# A minibinder against an actinomycete dephospho-CoA kinase

The target was dephospho-CoA kinase from Actinomycetes, the enzyme that completes coenzyme A synthesis.

Target sequence (possibly a single domain): MTADNRPGLRISVVGLAGAGKSTCASLIEEYARDKGLAHARIKLAAPLYDLQDEVYRRAGAVLREGAQDQVLMEALADAMRRIRPDALVADFTARLAGTDADLVVNDDLRDPHVDAPALRGHGFRVLRITCDEEVRRQRLAGRGDPSRADRSTREIDLITPDAVIDNGADLDTYRSAVHTLLGSWL

Starting binder (63 residues): VRFLDRYFFPNGDLDDKRAFMYDVGDAFRAHPDPQSAPILRAFAQIVLGDPAEVEAFMDAYEQ

The predicted pose of the binder on its target:
């Protein structure tokens, strides 16, 4: 907990849908636990998910488990970007300031124009996760969200990484790569 | 609710709230879905509050 003994490490995990970003974030948290480091995961889109949940509750409507209302999320994002493009990162920054952790992980950075520069300005390093395109497509098809990657593919490529890890092999290989990288960054 | 109030409606201006809801409605209209109207009504209730304002928005959206 105390910052006196620990250089902070802030990591934003980026990659295409199905590449293994959430798994990477979990592996980072595993490393933190193994080292006795306080850790937190902070999502940029948390307030949008909260809004979606409240809207659906009021409407008496049901989302499938793990699903998002893509029309609602894109409508919110478009309106927000027109009116106040930094809203998500402003809220993220406030949450970050109230976070007392040695290791902070973000796993939902997607915007290269406002959000990525802002996170870099707060000391976030960018870790890009890649995997074989056929493996990635198969993972997405199994999830039932086949079209989600089309728009964000190009924007993700615009976010320059500080490191790249391929998630094309087994989990033990992935864990080792992530933990080796974290060791070199601390 | 607090996110929207803090970052988009710091003064609680009704015109700003209406403009926001019209923008969201336009985006929904571009991607028609049978669930759009109930979802938008719920969202308008959160943003606009006043039932008369909600109905005015929904009338405009559904035309």
């Amino acid at each position: 907990m105390t910052a006196d003994n620990r250089p902070g490490l802030r990591i934003s995990v980026v990659g295409l849908a199905g590449a293994g970003k959430s798994t990477c974030a979990s592996l980072i948290e595993e490393y933190a636990r193994d080292k006795g480091l306080a850790h937190a995961r902070i999502k940029l889109a948390a307030p949008l998910y909260d809004l979606q949940d409240e809207v659906y509750r009021r409407a008496g409507a049901v989302l499938r488990e793990g699903a998002q209302d893509q029309v609602l999320m894109e409508a919110l994002a478009d309106a927000m970007r027109r009116i106040r493009p930094d809203a998500l990162v402003a809220d993220f920054t406030a949450r970050l300031a109230g976070t007392d952790a040695d290791l902070v992980v973000n796993d939902d950075l997607r915007d290269p124009h406002v959000d990525a520069p802002a996170l870099r300005g707060h000391g976030f390093r960018v870790l890009r996760i890649t995997c074989d395109e056929e493996v990635r497509r198969q993972r997405l098809a199994g999830r039932g969200d086949p079209s989600r990657a089309d728009r964000s593919t190009r924007e993700i490529d615009l976010i320059t990484p500080d490191a790249v890890i391929d998630n094309g092999a087994d989990l033990d290989t992935y864990r080792s790569a992530v933990h080796t990288l974290l060791g070199s960054w601390l | 609710v607090r996110f929207l109030d803090r970052y988009f409606f710091p003064n609680g201006d009704l015109d700003d709230k209406r403009a926001f809801m019209y923008d969201v409605g336009d985006a929904f209209r571009a991607h028609p879905d049978p669930q759009s109207a109930p979802i938008l009504r719920a969202f308008a209730q959160i943003v606009l509050g006043d039932p008369a304002e909600v109905e005015a928005f929904m009338d405009a959206y559904e035309q």

The site was mostly helical, spanning target residues Pro47 to Val62 and Val71 to Ala94. It combined nonpolar side chains, including Leu51, Val55, Leu76, Met80 and Ile83, with charged ones such as Glu54, Arg82, Arg84 and Asp91.

Every structure and binding effect described here was predicted by computation, not measured. Each step mutated the template, meaning the best binder up to that point.

## Step 1: F3L and F8D

Both mutations fell in the binder's first helix. Phe3 lay against target Pro47, Met80, Ala87, Leu88 and Asp91, and Phe8 against target Met80, Ile83, Arg84 and Ala87. Given this pair, the binder was predicted to bind far worse, so the starting design remained the template.

The binder shifted on the site, with Leu3 reaching only target Pro47 and Leu51, and Asp8 finding no stable partner. Lost nonpolar burial and a carboxylate beside a greasy patch could each have contributed.

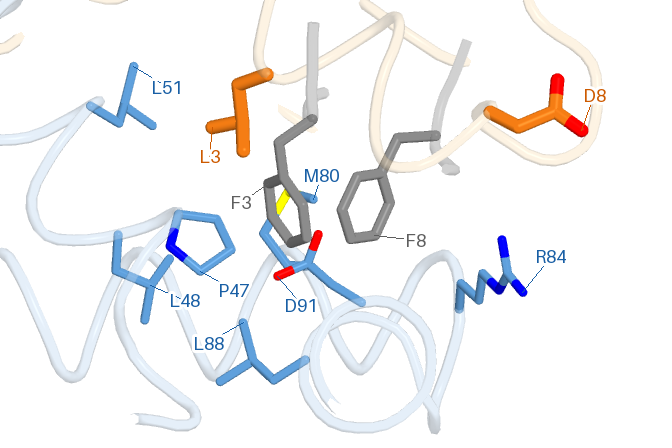
F3L and F8D near target Pro47, Leu51, Met80 and Arg84, with old side chains gray, new ones orange and target residues blue. Here and below, any dashes link polar atoms that lie close in one sampled model; the discussion ignores those that don't recur across predictions.

## Step 2: V1N

Val1, at the binder's amino terminus, only grazed target Leu51. Predicted binding strength for V1N was higher than for the template, and the mutation was carried forward.

Asn1 settled against target Leu51 and hydrogen-bonded to Glu54, while binder Phe43 and Ile46 also gained contact with Leu51. An amide can donate a hydrogen bond where valine's side chain cannot, which probably helped anchor the terminus.

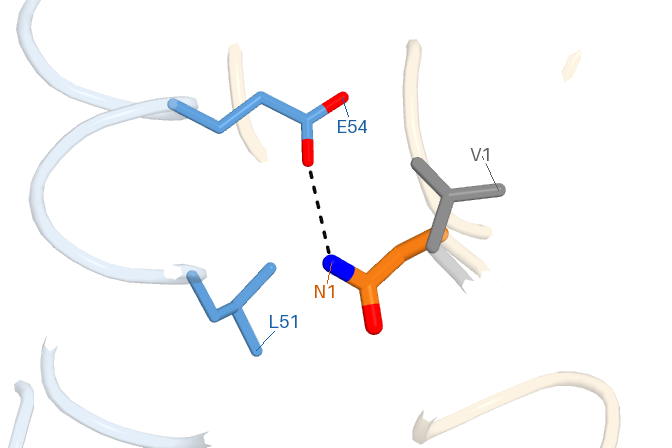
V1N beside target Leu51 and Glu54.

## Step 3: A27I and F43L

Binder Ala27, in helix 2, touched target Ala75, while Phe43, in helix 3, covered target Leu51, Val55, Leu72 and Leu76. For this binder, the pair helped predicted binding, and both entered the template.

Ile27 extended to target Asp78, and Leu43 kept all of phenylalanine's partners except Leu72. Binder Phe3 regained target Met80, and Phe8 regained target Ile83 and Arg84. A smaller residue at 43 may have let the helices seat better, though this step alone could not divide the credit.

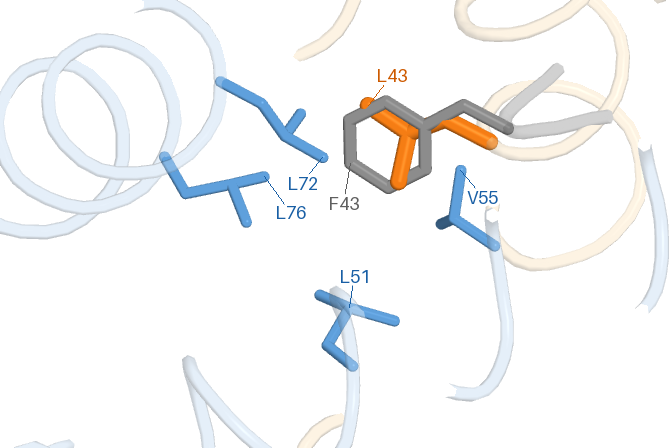
F43L among target Leu51, Val55, Leu72 and Leu76.

## Step 4: I27A

Binder Ile27, resting on target Ala75 and Asp78, was returned to alanine. With this mutation the binder was expected to bind about as well as before, and the template kept Ile27.

Ala27 touched only target Ala75, and binder Phe28 and Ile39 lost contact with target Ala75 and Leu72, respectively. Since isoleucine appeared dispensable, the previous gain most likely came from F43L.

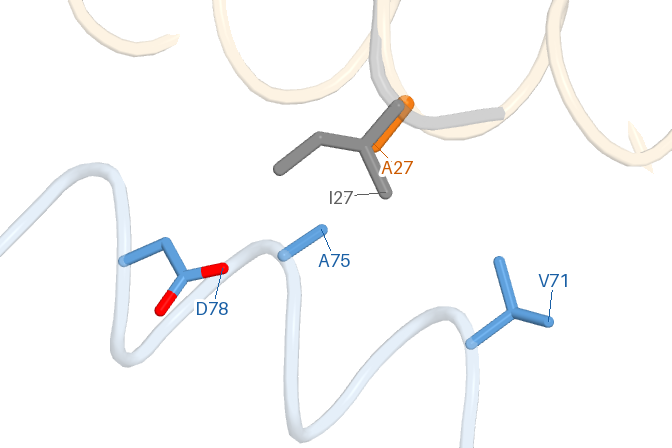
I27A beside target Val71, Ala75 and Asp78.

## Step 5: I27A and E62D

The same trimming of Ile27, over target Ala75 and Asp78, was paired with a mutation of binder Glu62, a helix 4 residue with no lasting target contact. Computed binding strength seemed level with the template, which stayed as it was.

The contacts changed just as with I27A alone, and Asp62 remained off the interface, where shortening an acidic side chain presumably mattered little.

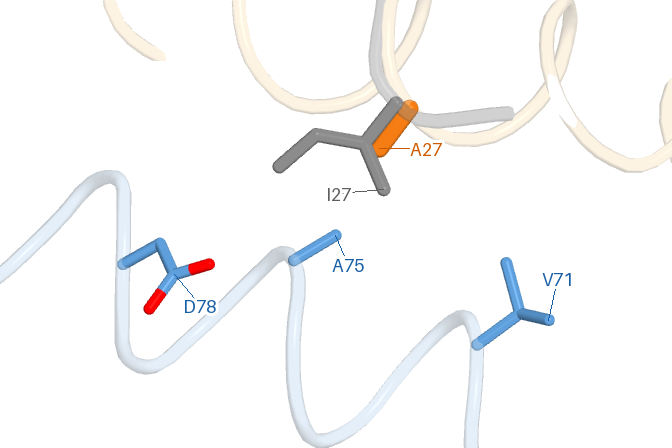
I27A with target Val71, Ala75 and Asp78.

## Step 6: D16L

Binder Asp16, in helix 2, leaned on target Ile83 and formed a salt bridge with Arg84. D16L was roughly neutral for predicted binding and was not kept.

Leu16 lost the bridge and only brushed Ile83. Binder Tyr7 gained a backbone hydrogen bond to Arg84, while Phe3 left target Ala87 and Leu88. The bridge may have been worth little, as is common when water competes for both charges.

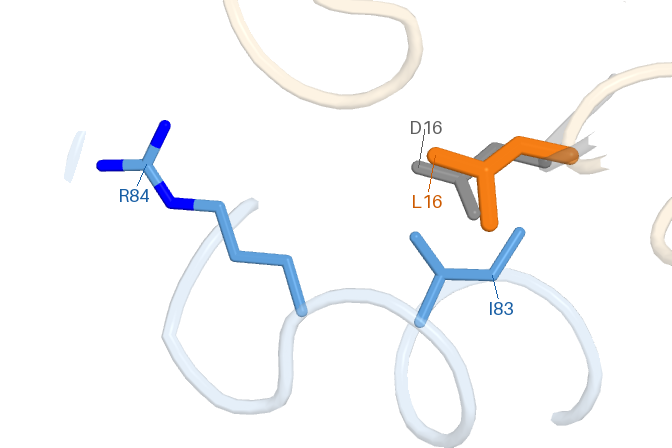
D16L beside target Ile83 and Arg84.

## Step 7: F8V, I27A and A52D

Binder Phe8 contacted target Met80, Ile83, Arg84 and Ala87, with a backbone hydrogen bond to Arg84. Ile27 met target Ala75 and Asp78, and Ala52, in helix 4, had no regular partner. Given all three mutations, the binder was predicted to bind better, and it became the template.

Val8 retained only target Met80, Ala27 skimmed target Val71 and Ala75, and Asp52 stayed clear of the interface. These thinner contacts did not explain the gain. I27A had been neutral earlier, pointing toward F8V or A52D, but neither was tested alone.

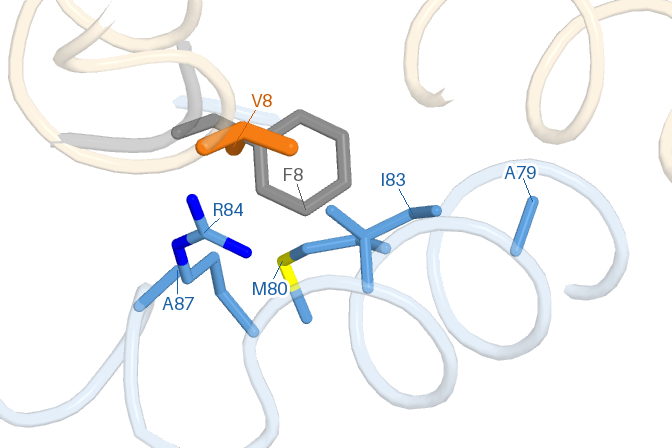
F8V near target Met80, Ile83, Arg84 and Ala87.

## Step 8: D16E

Binder Asp16 still touched target Ile83 and paired with Arg84. Modelled binding strength for D16E was about level with the template, so aspartate stayed.

Glu16 preserved both interactions, suggesting that the flexible arginine could accommodate an extra methylene in its partner.

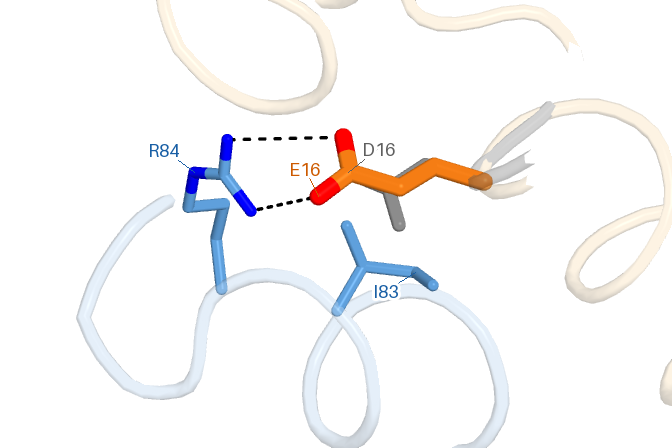
D16E beside target Ile83 and Arg84.

## Step 9: Y7K, F20W and I46E

These mutations spanned three binder helices. Tyr7 lay on target Ala87, Ala90 and Asp91; Phe20 on target Leu76, Ala79 and Met80; and Ile46 on target Leu51, Glu54, Val55 and Arg58. Together the mutations severely hindered predicted binding, and none was kept.

No reliable bound arrangement emerged, so new contacts could not be assigned. Plausibly, tryptophan crowded the interface, lysine sacrificed ring packing, or glutamate was repelled by target Glu54.

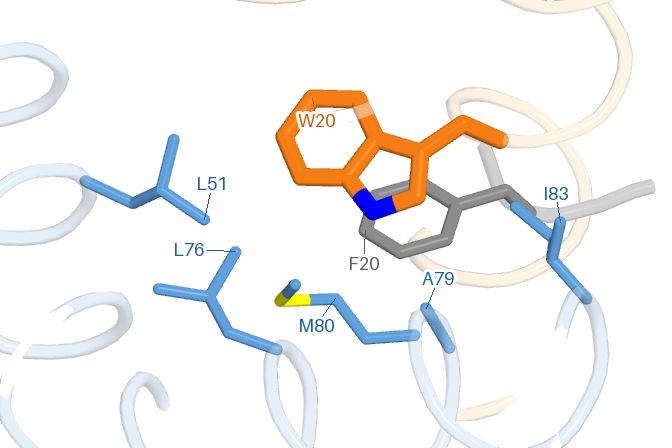
F20W with target Leu76, Ala79, Met80 and Ile83.

## Step 10: V8Y and N11W

Binder Val8 touched target Met80, and Asn11, in the following loop, just reached target Arg84. With both aromatics installed, the binder was expected to bind worse, and the template was unchanged.

Tyr8 contacted target Arg84, Ala90 and Asp91 and made hydrogen bonds there, while Trp11 took up target Met80. However, binder Phe3 moved off target Pro47 and Met80, and Asn1 lost its bond to target Glu54. The added bulk seemed to displace helix 1 at a cost the new contacts did not repay.

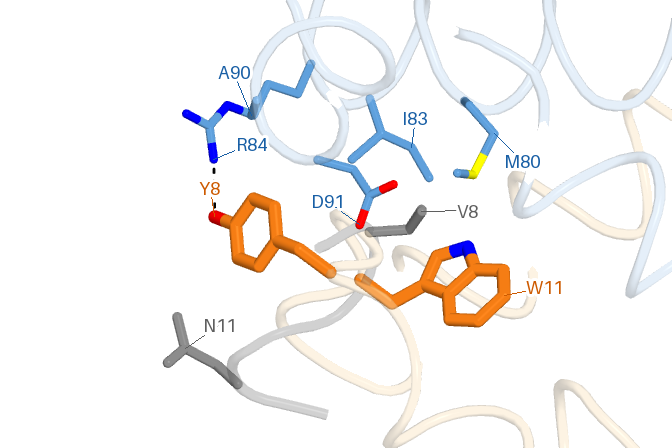
V8Y and N11W near target Met80, Arg84, Ala90 and Asp91, with the old binder laid onto the new pose.

## Step 11: V8L

Binder Val8, whose partner was target Met80, was lengthened to leucine. Predicted binding strength seemed much the same as for the template, which retained valine.

Leu8 added target Ile83, while binder Tyr7 exchanged its contact with target Ala87 for a backbone hydrogen bond to Arg84. Either aliphatic side chain apparently suited this patch.

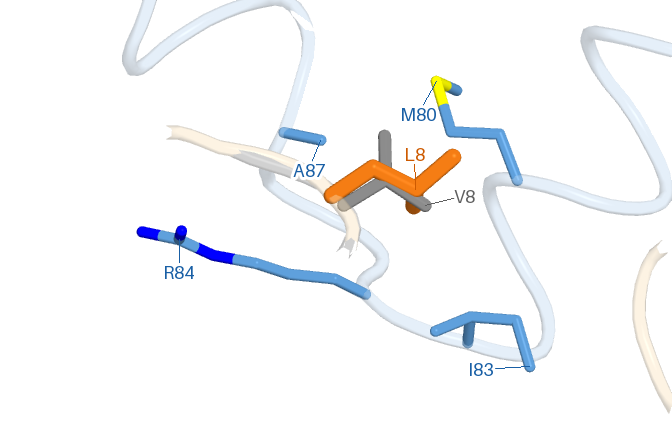
V8L near target Met80, Ile83, Arg84 and Ala87.

## Step 12: D16L and P38I

Binder Asp16 engaged target Ile83 and Arg84, and Pro38, in helix 3, made glancing contact with target Ala59. For this binder the pair was computed to be essentially binding-neutral, and neither was adopted.

Leu16 rested on Ile83 without the salt bridge, and Ile38 only grazed target Ala59 and Ala61. Position 38 was probably too peripheral for the added hydrocarbon to be buried.

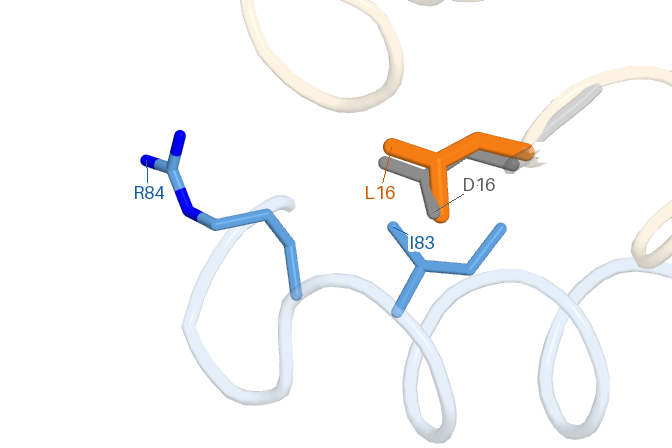
D16L with target Ile83 and Arg84.

## Step 13: D23N

Binder Asp23, in helix 2, sat against target Ala79 and formed a salt bridge with Arg82. Given D23N, the binder was predicted to bind about the same, and the template stood.

The similarly shaped Asn23 kept Ala79 but lost the bridge, so this charge pair also appeared to contribute little.

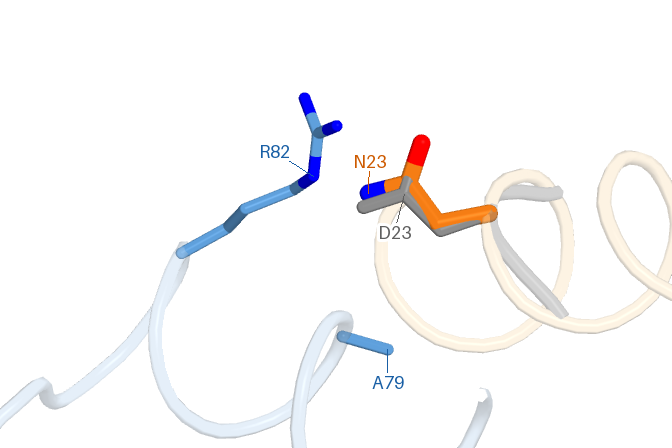
D23N beside target Ala79 and Arg82.

## Step 14: Y7A, F9L and V24L

Binder Tyr7 covered target Ala87, Ala90 and Asp91, the loop residue Phe9 touched target Ile83, and Val24, in helix 2, met target Ala75. Computed binding strength for the variant was lower than for the template, and it was set aside.

Leu9 kept Ile83 and Leu24 added target Leu76, but Ala7 made only a backbone hydrogen bond to target Arg84. Losing the tyrosine ring was a plausible cause, although the other mutations could not be excluded.

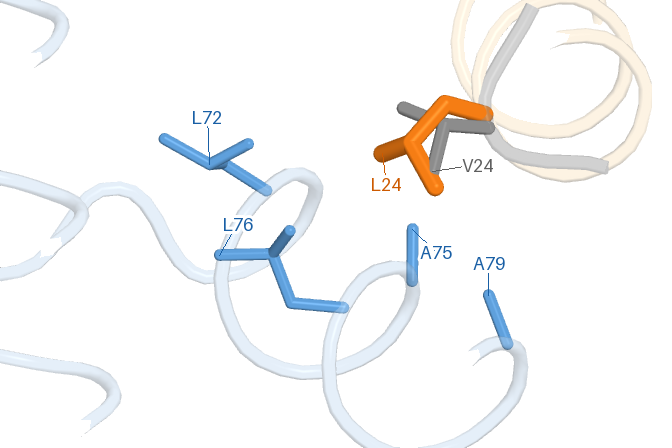
V24L among target Leu72, Ala75, Leu76 and Ala79.

## Step 15: D16E and R29K

In binder helix 2, Asp16 contacted target Ile83 and Arg84, whereas Arg29 had no persistent target partner. These mutations left predicted binding about where it was and were not carried forward.

Glu16 again maintained the packing and salt bridge, and Lys29 stayed off the target. With both charges conserved, the target presumably faced much the same surface.

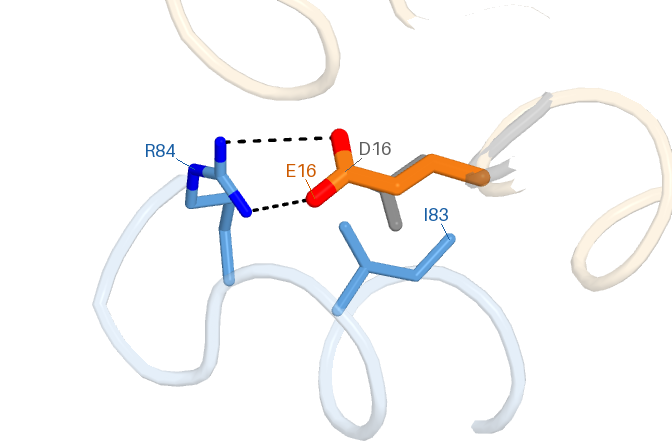
D16E with target Ile83 and Arg84.

## Step 16: Y7R, F20Y and I39W

Binder Tyr7 rested on target Ala87, Ala90 and Asp91; Phe20 on target Leu76, Ala79 and Met80; and Ile39, in helix 3, on target Val55 and Tyr56. With these mutations the binder was expected to bind far worse, and the template was retained.

The variant could not be placed on the target with confidence, leaving the cause uncertain. Candidates included a buried hydroxyl at 20, an oversized ring at 39 and lost aromatic packing at 7.

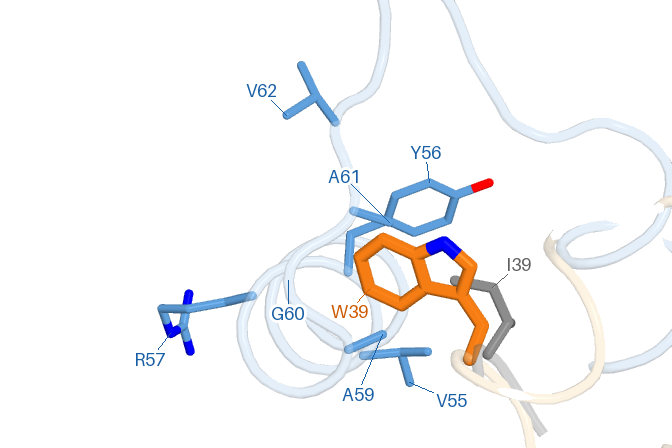
I39W near target Val55, Tyr56 and Ala59, with the variant laid onto the earlier design's pose.

## Step 17: F3A, V8Y and I39L

Binder Phe3 nestled among target Pro47, Met80, Ala87, Leu88 and Asp91. Val8 touched target Met80, and Ile39 met target Val55 and Tyr56. Predicted binding strength for this variant was lower, so the template held.

Leu39 kept the same partners and Tyr8 contacted Met80 and Ala87, but Ala3 scarcely reached Pro47. Binder Asn1 lost its hydrogen bond, and Tyr7 lost target Ala87 and Ala90. Removing the Phe3 ring may have loosened helix 1, though Tyr8 could also have contributed.

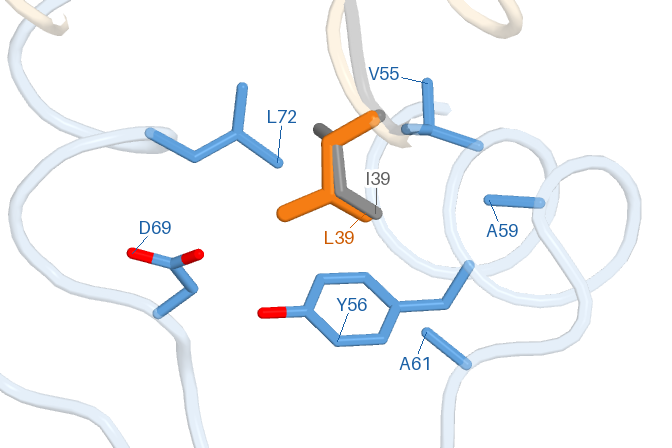
I39L near target Val55, Tyr56, Ala59 and Leu72.

## The resulting design and what the target favored

The best design came from step 7. It differed from the start by V1N, F8V, F43L and A52D, and was predicted to bind far better, with a confidently modelled interface.

Final sequence: NRFLDRYVFPNGDLDDKRAFMYDVGDAFRAHPDPQSAPILRALAQIVLGDPDEVEAFMDAYEQ

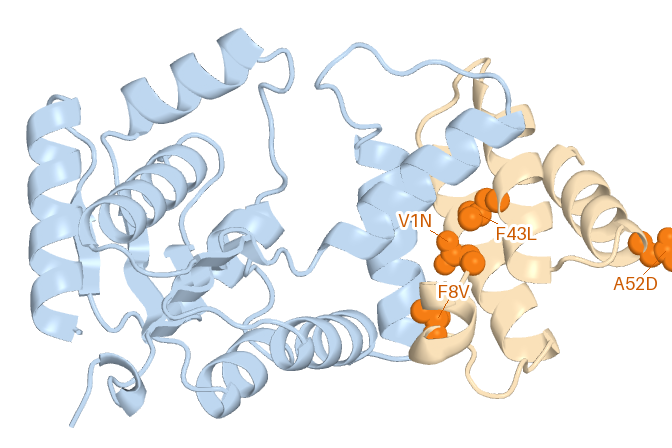
The whole final complex, with the target pale blue, the binder pale orange and side chains that differ from the start as orange spheres.

The predictions favored a largely nonpolar face built from three binder helices. Aromatic Phe3, Tyr7 and Phe20 covered the target around Met80 and Ala87, while aliphatic Ile39, Leu43 and Ile46 gathered around target Val55. On the binder, leucine appeared preferable to phenylalanine at 43, valine or leucine served at 8, and asparagine at 1 supplied a hydrogen bond to target Glu54.

Binder positions 16, 23, 27, 29, 38 and 62 tolerated the substitutions tried, and either salt bridge to the target's arginines could be removed individually at little predicted cost. The predictions disfavored variants that removed the rings at 3 or 7, put aspartate or tyrosine at 8, or brought extra bulk or charge to 20, 39 or 46. Those mutations always came in combination, so the warning was firmer for the combinations than for any single residue.